The binder covers a largely hydrophobic surface, made of β-strands and neighbouring helices, on a late embryogenesis abundant protein LEA-2 subgroup domain-containing protein from Phnomibacter. It is a 63-residue minibinder whose third helix supplies most of the interface, while its second helix runs beside a target strand. All structures and outcomes here are computed predictions, and none is measured.

Target sequence: MQKLVNIATLLLLLTACKAPQALQYNSIGAIQVQSIDMQTTDGIVDISFYNPNAFEVQLNRVEAVLSINNQPAGKANMDTLIAMTGLTNSTLPVRIQLNNQLLLGQSMQLLLGGSIPYQIEGFAMAGKKKPRWKIPFSQQGAFTRQMLEKLFR

Starting binder, the first lead: FSFEEFKKRFPKGKQKQLLEVAEKAAEQAEKEAGKGDSEEAKYFYYALALMIALIFYVLSENQ

Here is the predicted structure of the unmutated complex.
């Protein structure tokens, strides 16, 4: 019994191998609008991340969905291989597509003093030599009228 | 609500990217109105620029 528990504990430690430390979001940089029509906004957004690991991280694939009021309002993707130097900031060029009809359809709720919940869910493929690790990420929040008022002053 | 008033609302500095998004949307609004579309199309693009600016503003500030 004791030896089986020790073996199981060791196996749990092996499955908990230290993965690369999570990349740290810094900021949104340049926003390049590719096109806007009545249905879709397409663009490229430069997003800055910090690599807190002492080693280089290979990042190949980022996919994310923005949902507003539980409806998919936009998506982001990056398929470019980016080598993120250790202990350094790196910039990721991320393609975005926004559903303009959905965005405007939700704006009335905001103007009437409500809040609009949002959710960002996605993953990145990353690794030391090859981007083989699927790293999920999520973020939640709400757009509020107070935030809109702060944007205007 | 005009584009010039819209530009006056943006803070200086890190909001420059949001201003560029708003200018692009206003250019599209002028083109759609010039095609003989209604004033509703123009206001559609102004409102869209505002929502996009809000999204990026909120996401930028939540970090």
């Amino acid at each position: 019994m004791q030896k089986l528990v020790n073996i199981a504990t060791l196996l749990l430690l092996l499955t908990a191998c230290k993965a690369p430390q999570a990349l740290q979001y810094n900021s949104i940089g340049a926003i390049q609008v590719q096109s806007i029509d009545m249905q879709t906004t397409d663009g490229i957004v430069d997003i800055s991340f910090y690599n807190p690991n002492a080693f280089e991280v290979q990042l190949n694939r980022v996919e994310a969905v923005l949902s507003i009021n539980n409806q998919p309002a936009g998506k982001a993707n990056m398929d470019t291989l980016i080598a993120m130097t250790g202990l350094t900031n790196s910039t990721l060029p991320v393609r975005i597509q926004l559903n303009n009809q959905l965005l405007l359809g939700q704006s009335m709720q905001l103007l009437l003093g409500g809040s609009i919940p949002y959710q960002i869910e996605g993953f990145a493929m990353a690794g030391k030599k090859k981007p083989r690790w699927k790293i999920p990420f999520s973020q939640q929040g709400a757009f509020t009228r107070q935030m809109l008022e702060k944007l205007f002053r | 609500f005009s584009f010039e008033e819209f530009k006056k609302r943006f803070p200086k500095g890190k909001q420059k990217q949001l201003l560029e998004v708003a200018e692009k949307a206003a250019e599209q609004a002028e083109k759609e109105a010039g095609k003989g579309d209604s004033e509703e199309a123009k206001y559609f693009y102004y409102a869209l620029a505002l929502m996009i600016a809000l999204i990026f503003y909120v996401l930028s500030e939540n970090q």

Every edit is made to the binder, and each mutant is built from and compared with the current lead.

## Mutant 1

Q: In helix 3, Leu48 rests against target Asn100 and Leu104, and Val58 against target Phe143 and Met147. What does Leu48Met/Val58Phe do?

A: Predicted affinity decreases, and the binder cannot be placed reliably. Both edits keep the side chains hydrophobic, so shape may be the problem, though either could be responsible.

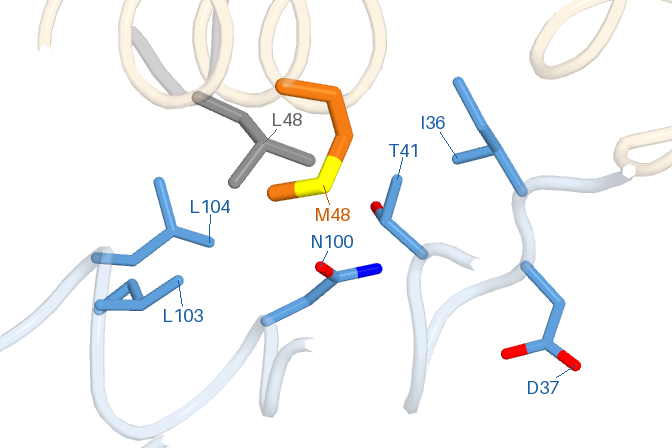
Leu48Met near target Ile36, Asn100 and Leu104, with the old side chain gray, the new one orange and target residues blue. In every panel, a dashed line is a polar contact in that particular model; some don't hold up in repeat predictions, and the text doesn't count them.

## Mutant 2

Q: Phe1 has no lasting target contact, while Gln17 hydrogen-bonds to the backbone of target Gly29 and touches Ala30 and Ile31. How does Phe1Met/Gln17Leu fare?

A: It comes out behind in the prediction, with an uncertain binding mode. Leucine's side chain cannot form glutamine's hydrogen bond, a plausible cause that this pair does not isolate.

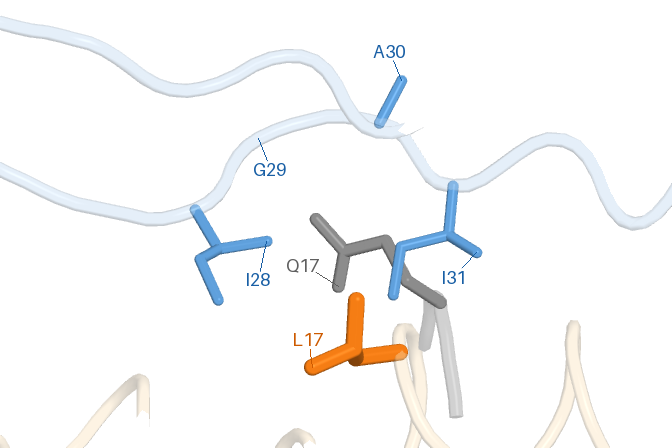
Gln17Leu beside target Ile28, Gly29, Ala30 and Ile31.

## Mutant 3

Q: Val21 meets target Val33, and Leu54 meets target Met147 and Leu148. What follows from Val21Ala/Leu54Ile?

A: Predicted affinity falls, and no dependable complex emerges. Alanine offers less hydrophobic surface and isoleucine branches closer to the backbone, so either might loosen the packing.

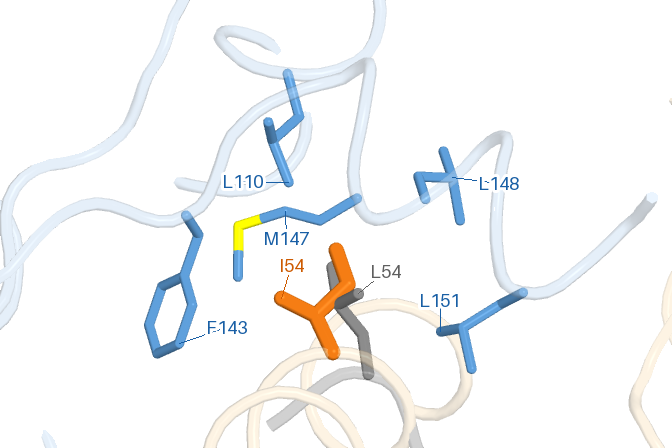
Leu54Ile among target Phe143, Met147, Leu148 and Leu151.

## Mutant 4

Q: Leu48 lies against target Asn100 and Leu104, and Ile55 against target Leu103 and Phe143. What about Leu48Ser/Ile55Val?

A: The prediction puts it behind the current lead and leaves its position unresolved. Both side chains shrink and one becomes polar, probably covering the hydrophobic surface less well.

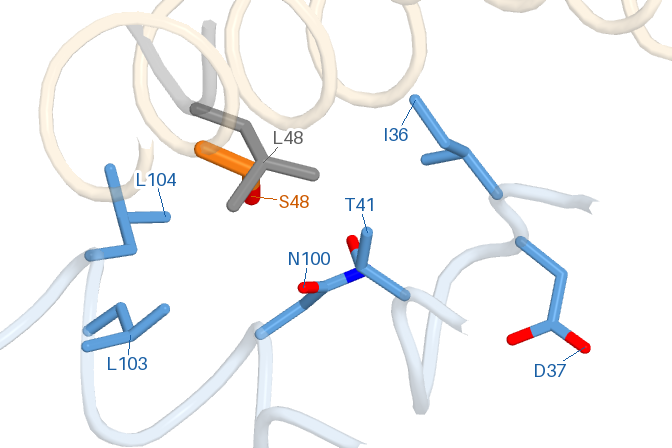
Leu48Ser near target Asn100, Leu103 and Leu104.

## Mutant 5

Q: Val21Ala/Leu48Pro alters the residue touching target Val33 and the one touching target Asn100 and Leu104. What happens?

A: Predicted affinity decreases, with no trustworthy pose. Proline lacks the backbone NH used in helical hydrogen bonds and may distort helix 3, although the alanine could also contribute.

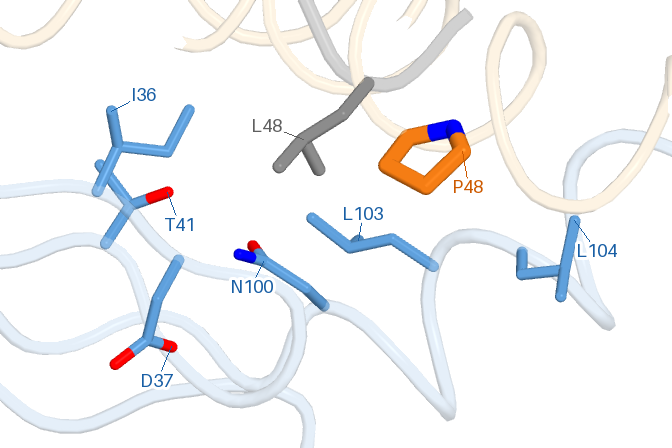
Leu48Pro near target Ile36, Asn100 and Leu104.

## Mutant 6

Q: Leu48 contacts target Asn100 and Leu104, whereas the binder's terminal Gln63 only grazes target Tyr25, Asn26 and Gln139. How does Leu48Ser/Gln63Met compare?

A: It trails in the prediction, again without a reliable placement. Every mutant replacing Leu48 has fallen behind, suggesting that leucine suits this spot, but each carries a second edit.

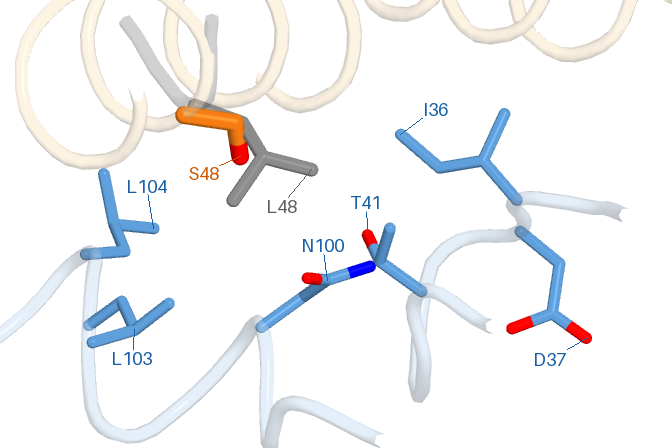
Leu48Ser with target Ile36, Thr41, Asn100 and Leu104.

## Mutant 7

Q: Ile55 touches target Leu103 and Phe143, and Leu59 touches target Tyr118 and Ile120. What is the effect of Ile55Tyr/Leu59Tyr?

A: Predicted affinity drops, and the complex is too uncertain to read. Large rings tipped with hydroxyls may be hard to accommodate among these mostly nonpolar neighbours.

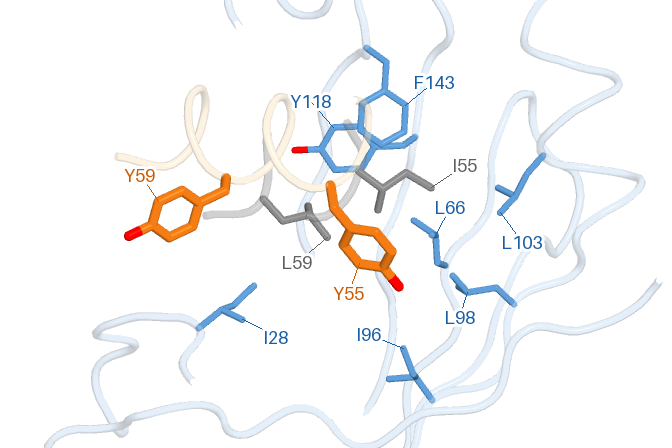
Ile55Tyr/Leu59Tyr laid onto the earlier design's pose, near target Leu98, Leu103, Tyr118 and Phe143.

## Mutant 8

Q: Glu20 in helix 2 brushes target Ile31, and Ile55 sits against target Leu103 and Phe143. What does Glu20Asn/Ile55Met do?

A: Predicted affinity increases, and this becomes the current lead. Asn20 contacts target Gln32 and hydrogen-bonds to the backbone of target Val33, while Met55 reaches target Leu66, Leu98 and Phe143. Elsewhere, binder Leu48 gains target Ile36, but binder Arg9 and Gln17 lose their packing against target Phe152 and Ile31, respectively. A short amide may suit the strand's backbone, and flexible methionine may reach further into the hydrophobic patch. Their contributions cannot be separated.

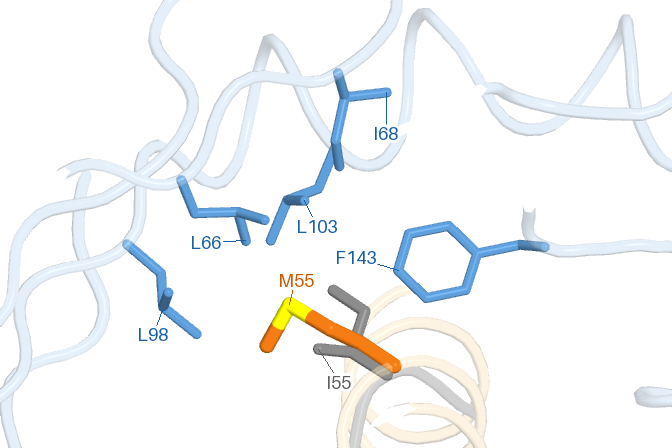
Ile55Met among target Leu66, Leu98, Leu103 and Phe143.

## Mutant 9

Q: Ser60, late in helix 3, makes a backbone hydrogen bond with target Tyr25. How does Ser60Val fare?

A: It comes out behind in the prediction. Val60 only skims target Tyr25 and Ile28, and the bond is gone. Binder Asn20 also loses its bond to target Val33, and binder Leu59 its contact with target Ile120. The branched side chain may nudge the binder out of position.

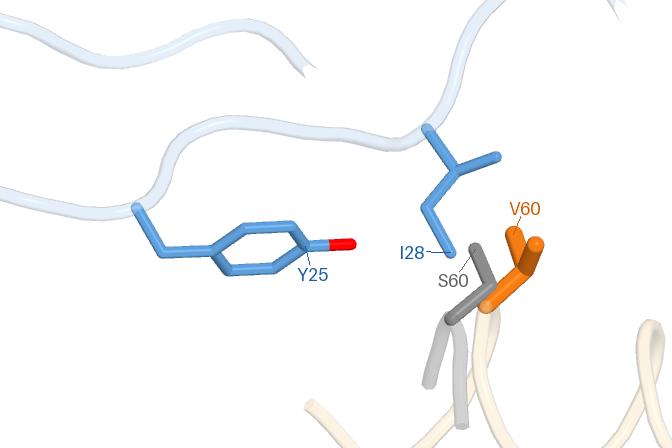
Ser60Val beside target Tyr25 and Ile28.

## Mutant 10

Q: In helix 3, Ala47 lightly touches target Leu104, and Leu50 leans on target Phe152. What follows from Ala47His/Leu50Met?

A: The pair comes out ahead in the prediction and is carried forward. His47 and Met50 keep the same partners, and binder Ser60 now meets target Ile28. These contacts do not clearly explain the gain.

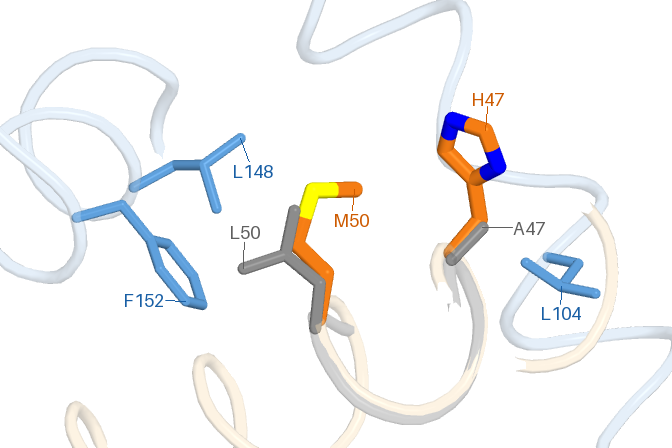
Ala47His/Leu50Met near target Leu104, Leu148 and Phe152.

## Mutant 11

Q: Ala53 in helix 3 is just within reach of target Leu151 and Phe152. What does Ala53Leu change?

A: Predicted affinity decreases. Leu53 merely grazes target Leu151, and binder Ser60 loses target Ile28. The extra bulk brings no new packing and may disturb how the helix sits.

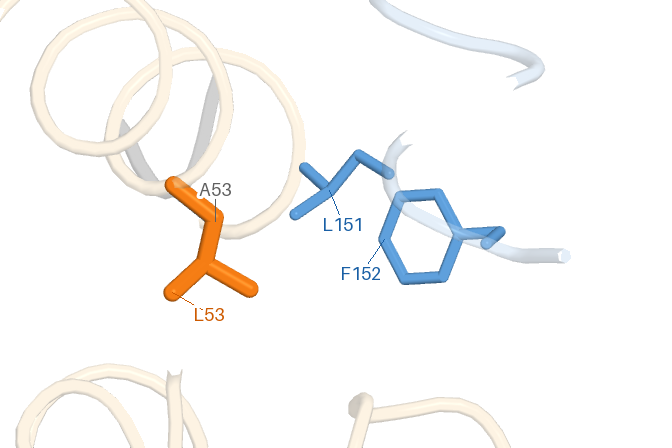
Ala53Leu beside target Leu151 and Phe152.

## Mutant 12

Q: Neither Lys7 in helix 1 nor Lys14 in helix 2 consistently touches the target. What about Lys7Leu/Lys14Arg?

A: Predicted affinity rises, and both edits join the current lead, although neither new residue makes a lasting contact. Binder Phe10 and Met51 gain target Leu151 and Gln106, respectively, and binder Gln17 gains a bond to the backbone of target Gly29. Binder Leu54, Leu59 and Ser60 lose target Met147, Ile120 and Ile28, respectively. The benefit seems indirect, perhaps a shift in the helices.

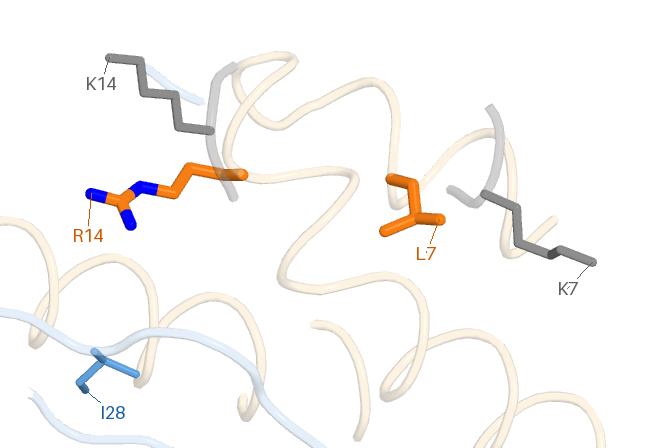
Lys7Leu/Lys14Arg with target Ile28, the old binder laid onto the new pose.

## Mutant 13

Q: Phe6 in helix 1 has no persistent contact with the target. How does Phe6Met compare?

A: It moves ahead in the prediction and is kept. Met6 also lacks a steady partner, and binder Asn62 loses a backbone hydrogen bond with target Gln139, so the contacts leave the improvement unexplained.

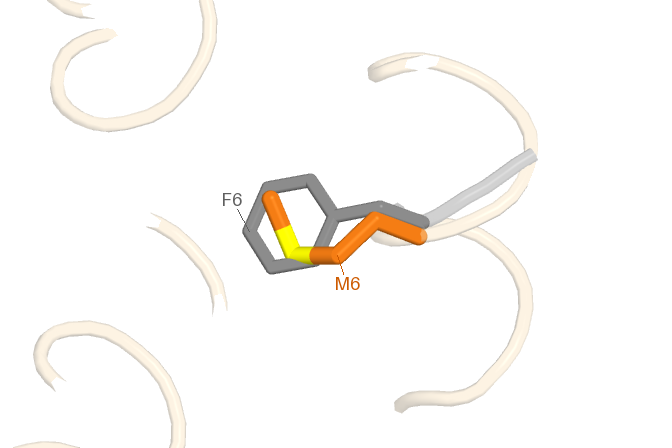
Phe6Met, with no target residue close enough to draw.

## Mutant 14

Q: Gln17 now hydrogen-bonds to the backbone of target Ile28 and Gly29 and touches target Ile31. What does Gln17Ile do?

A: Predicted affinity decreases sharply. Ile17 keeps target Ile31 but loses the hydrogen bonds, and binder Phe56 loses target Ile28. Binder Asn20, Lys24 and Gln28 gain packing against target Val33, Ile36 and Asp37, respectively, yet this does not compensate. The single edit suggests that glutamine's amide anchors helix 2 to the strand, consistent with the leucine in mutant 2.

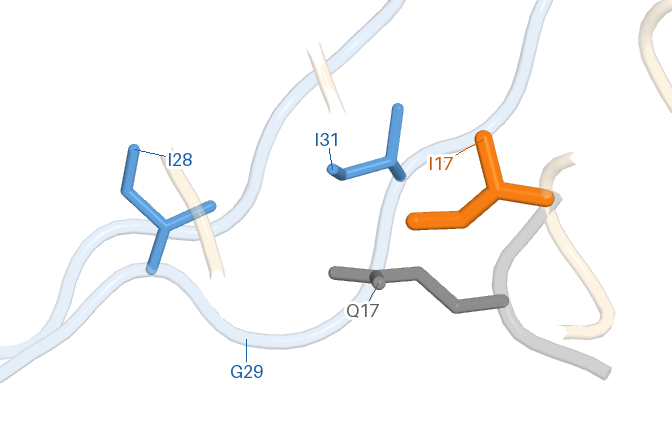
Gln17Ile beside target Ile28, Gly29 and Ile31.

## Mutant 15

Q: Lys24 lies against target Val33, and Phe56 nestles among target Ile28, Ile31, Val45 and Ile96. How does Lys24Glu/Phe56Leu fare?

A: It comes out far behind in the prediction, with no credible pose. Leucine may underfill the space occupied by the ring, but the charge reversal in helix 2 could also matter.

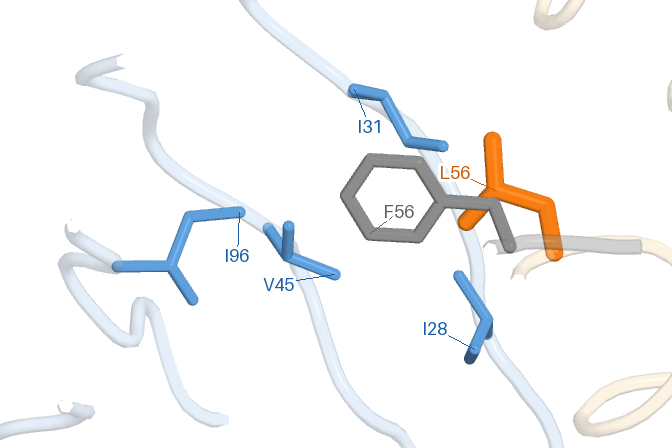
Phe56Leu among target Ile28, Ile31, Val45 and Ile96.

## Mutant 16

Q: In the current lead, Arg9 touches target Phe152, and Val58 touches target Phe143 and Met147. What follows from Arg9Lys/Val58Leu?

A: Predicted affinity falls steeply. Both new residues keep those partners and binder Leu59 gains target Phe143, but binder Met50 loses target Phe152 and binder Met55 loses target Leu66. A larger residue at 58 may displace helix 3, which would also fit mutant 1, though neither mutant isolates that position.

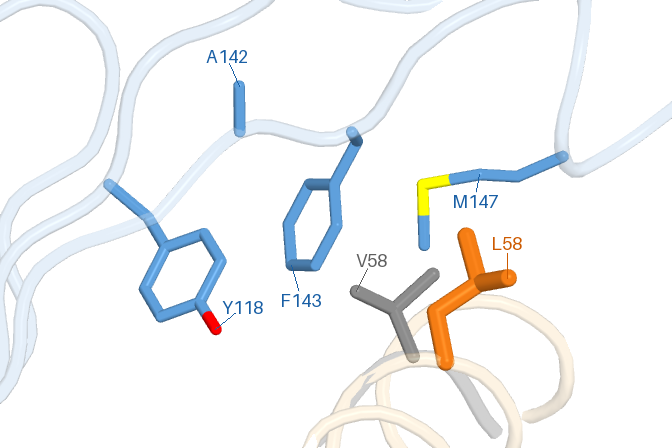
Val58Leu near target Tyr118, Ala142, Phe143 and Met147.

## The resulting design

The best design overall is mutant 13, which carries Phe6Met/Lys7Leu/Lys14Arg/Glu20Asn/Ala47His/Leu50Met/Ile55Met. It comes out far ahead of the start in the prediction, with a confidently modelled interface.

Final sequence: FSFEEMLKRFPKGRQKQLLNVAEKAAEQAEKEAGKGDSEEAKYFYYHLAMMIALMFYVLSENQ

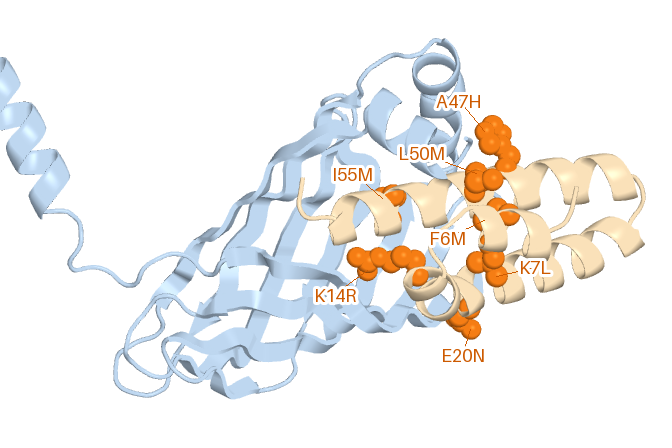
The whole final complex, with the target pale blue, the binder pale orange and side chains that differ from the start as orange spheres.

## What this target wants

The predictions favor a closely fitted hydrophobic face on helix 3. Binder Phe44, Leu48 and Ile52 cover the region around target Ile36, Met38, Leu98 and Leu104. A flexible methionine at 55 reaches target Leu66, Leu98 and Phe143, an aromatic ring at 56 sits among the aliphatic strand residues, and a compact valine at 58 meets target Phe143 and Met147.

On helix 2, they favor amides that hydrogen-bond to the target backbone: glutamine at 17, which has the clearest support, and asparagine at 20, which arrives together with Met55. They also favor binder Met6 and the pairs Leu7 with Arg14 and His47 with Met50, for less evident reasons.

Single edits argue against an aliphatic residue at binder position 17, leucine at 53 and valine at 60. Paired edits argue, less conclusively, against replacing Leu48, shrinking Val21 or Phe56, enlarging Val58, or placing tyrosines at 55 and 59. Even on this hydrophobic surface, added nonpolar bulk does not by itself raise predicted affinity.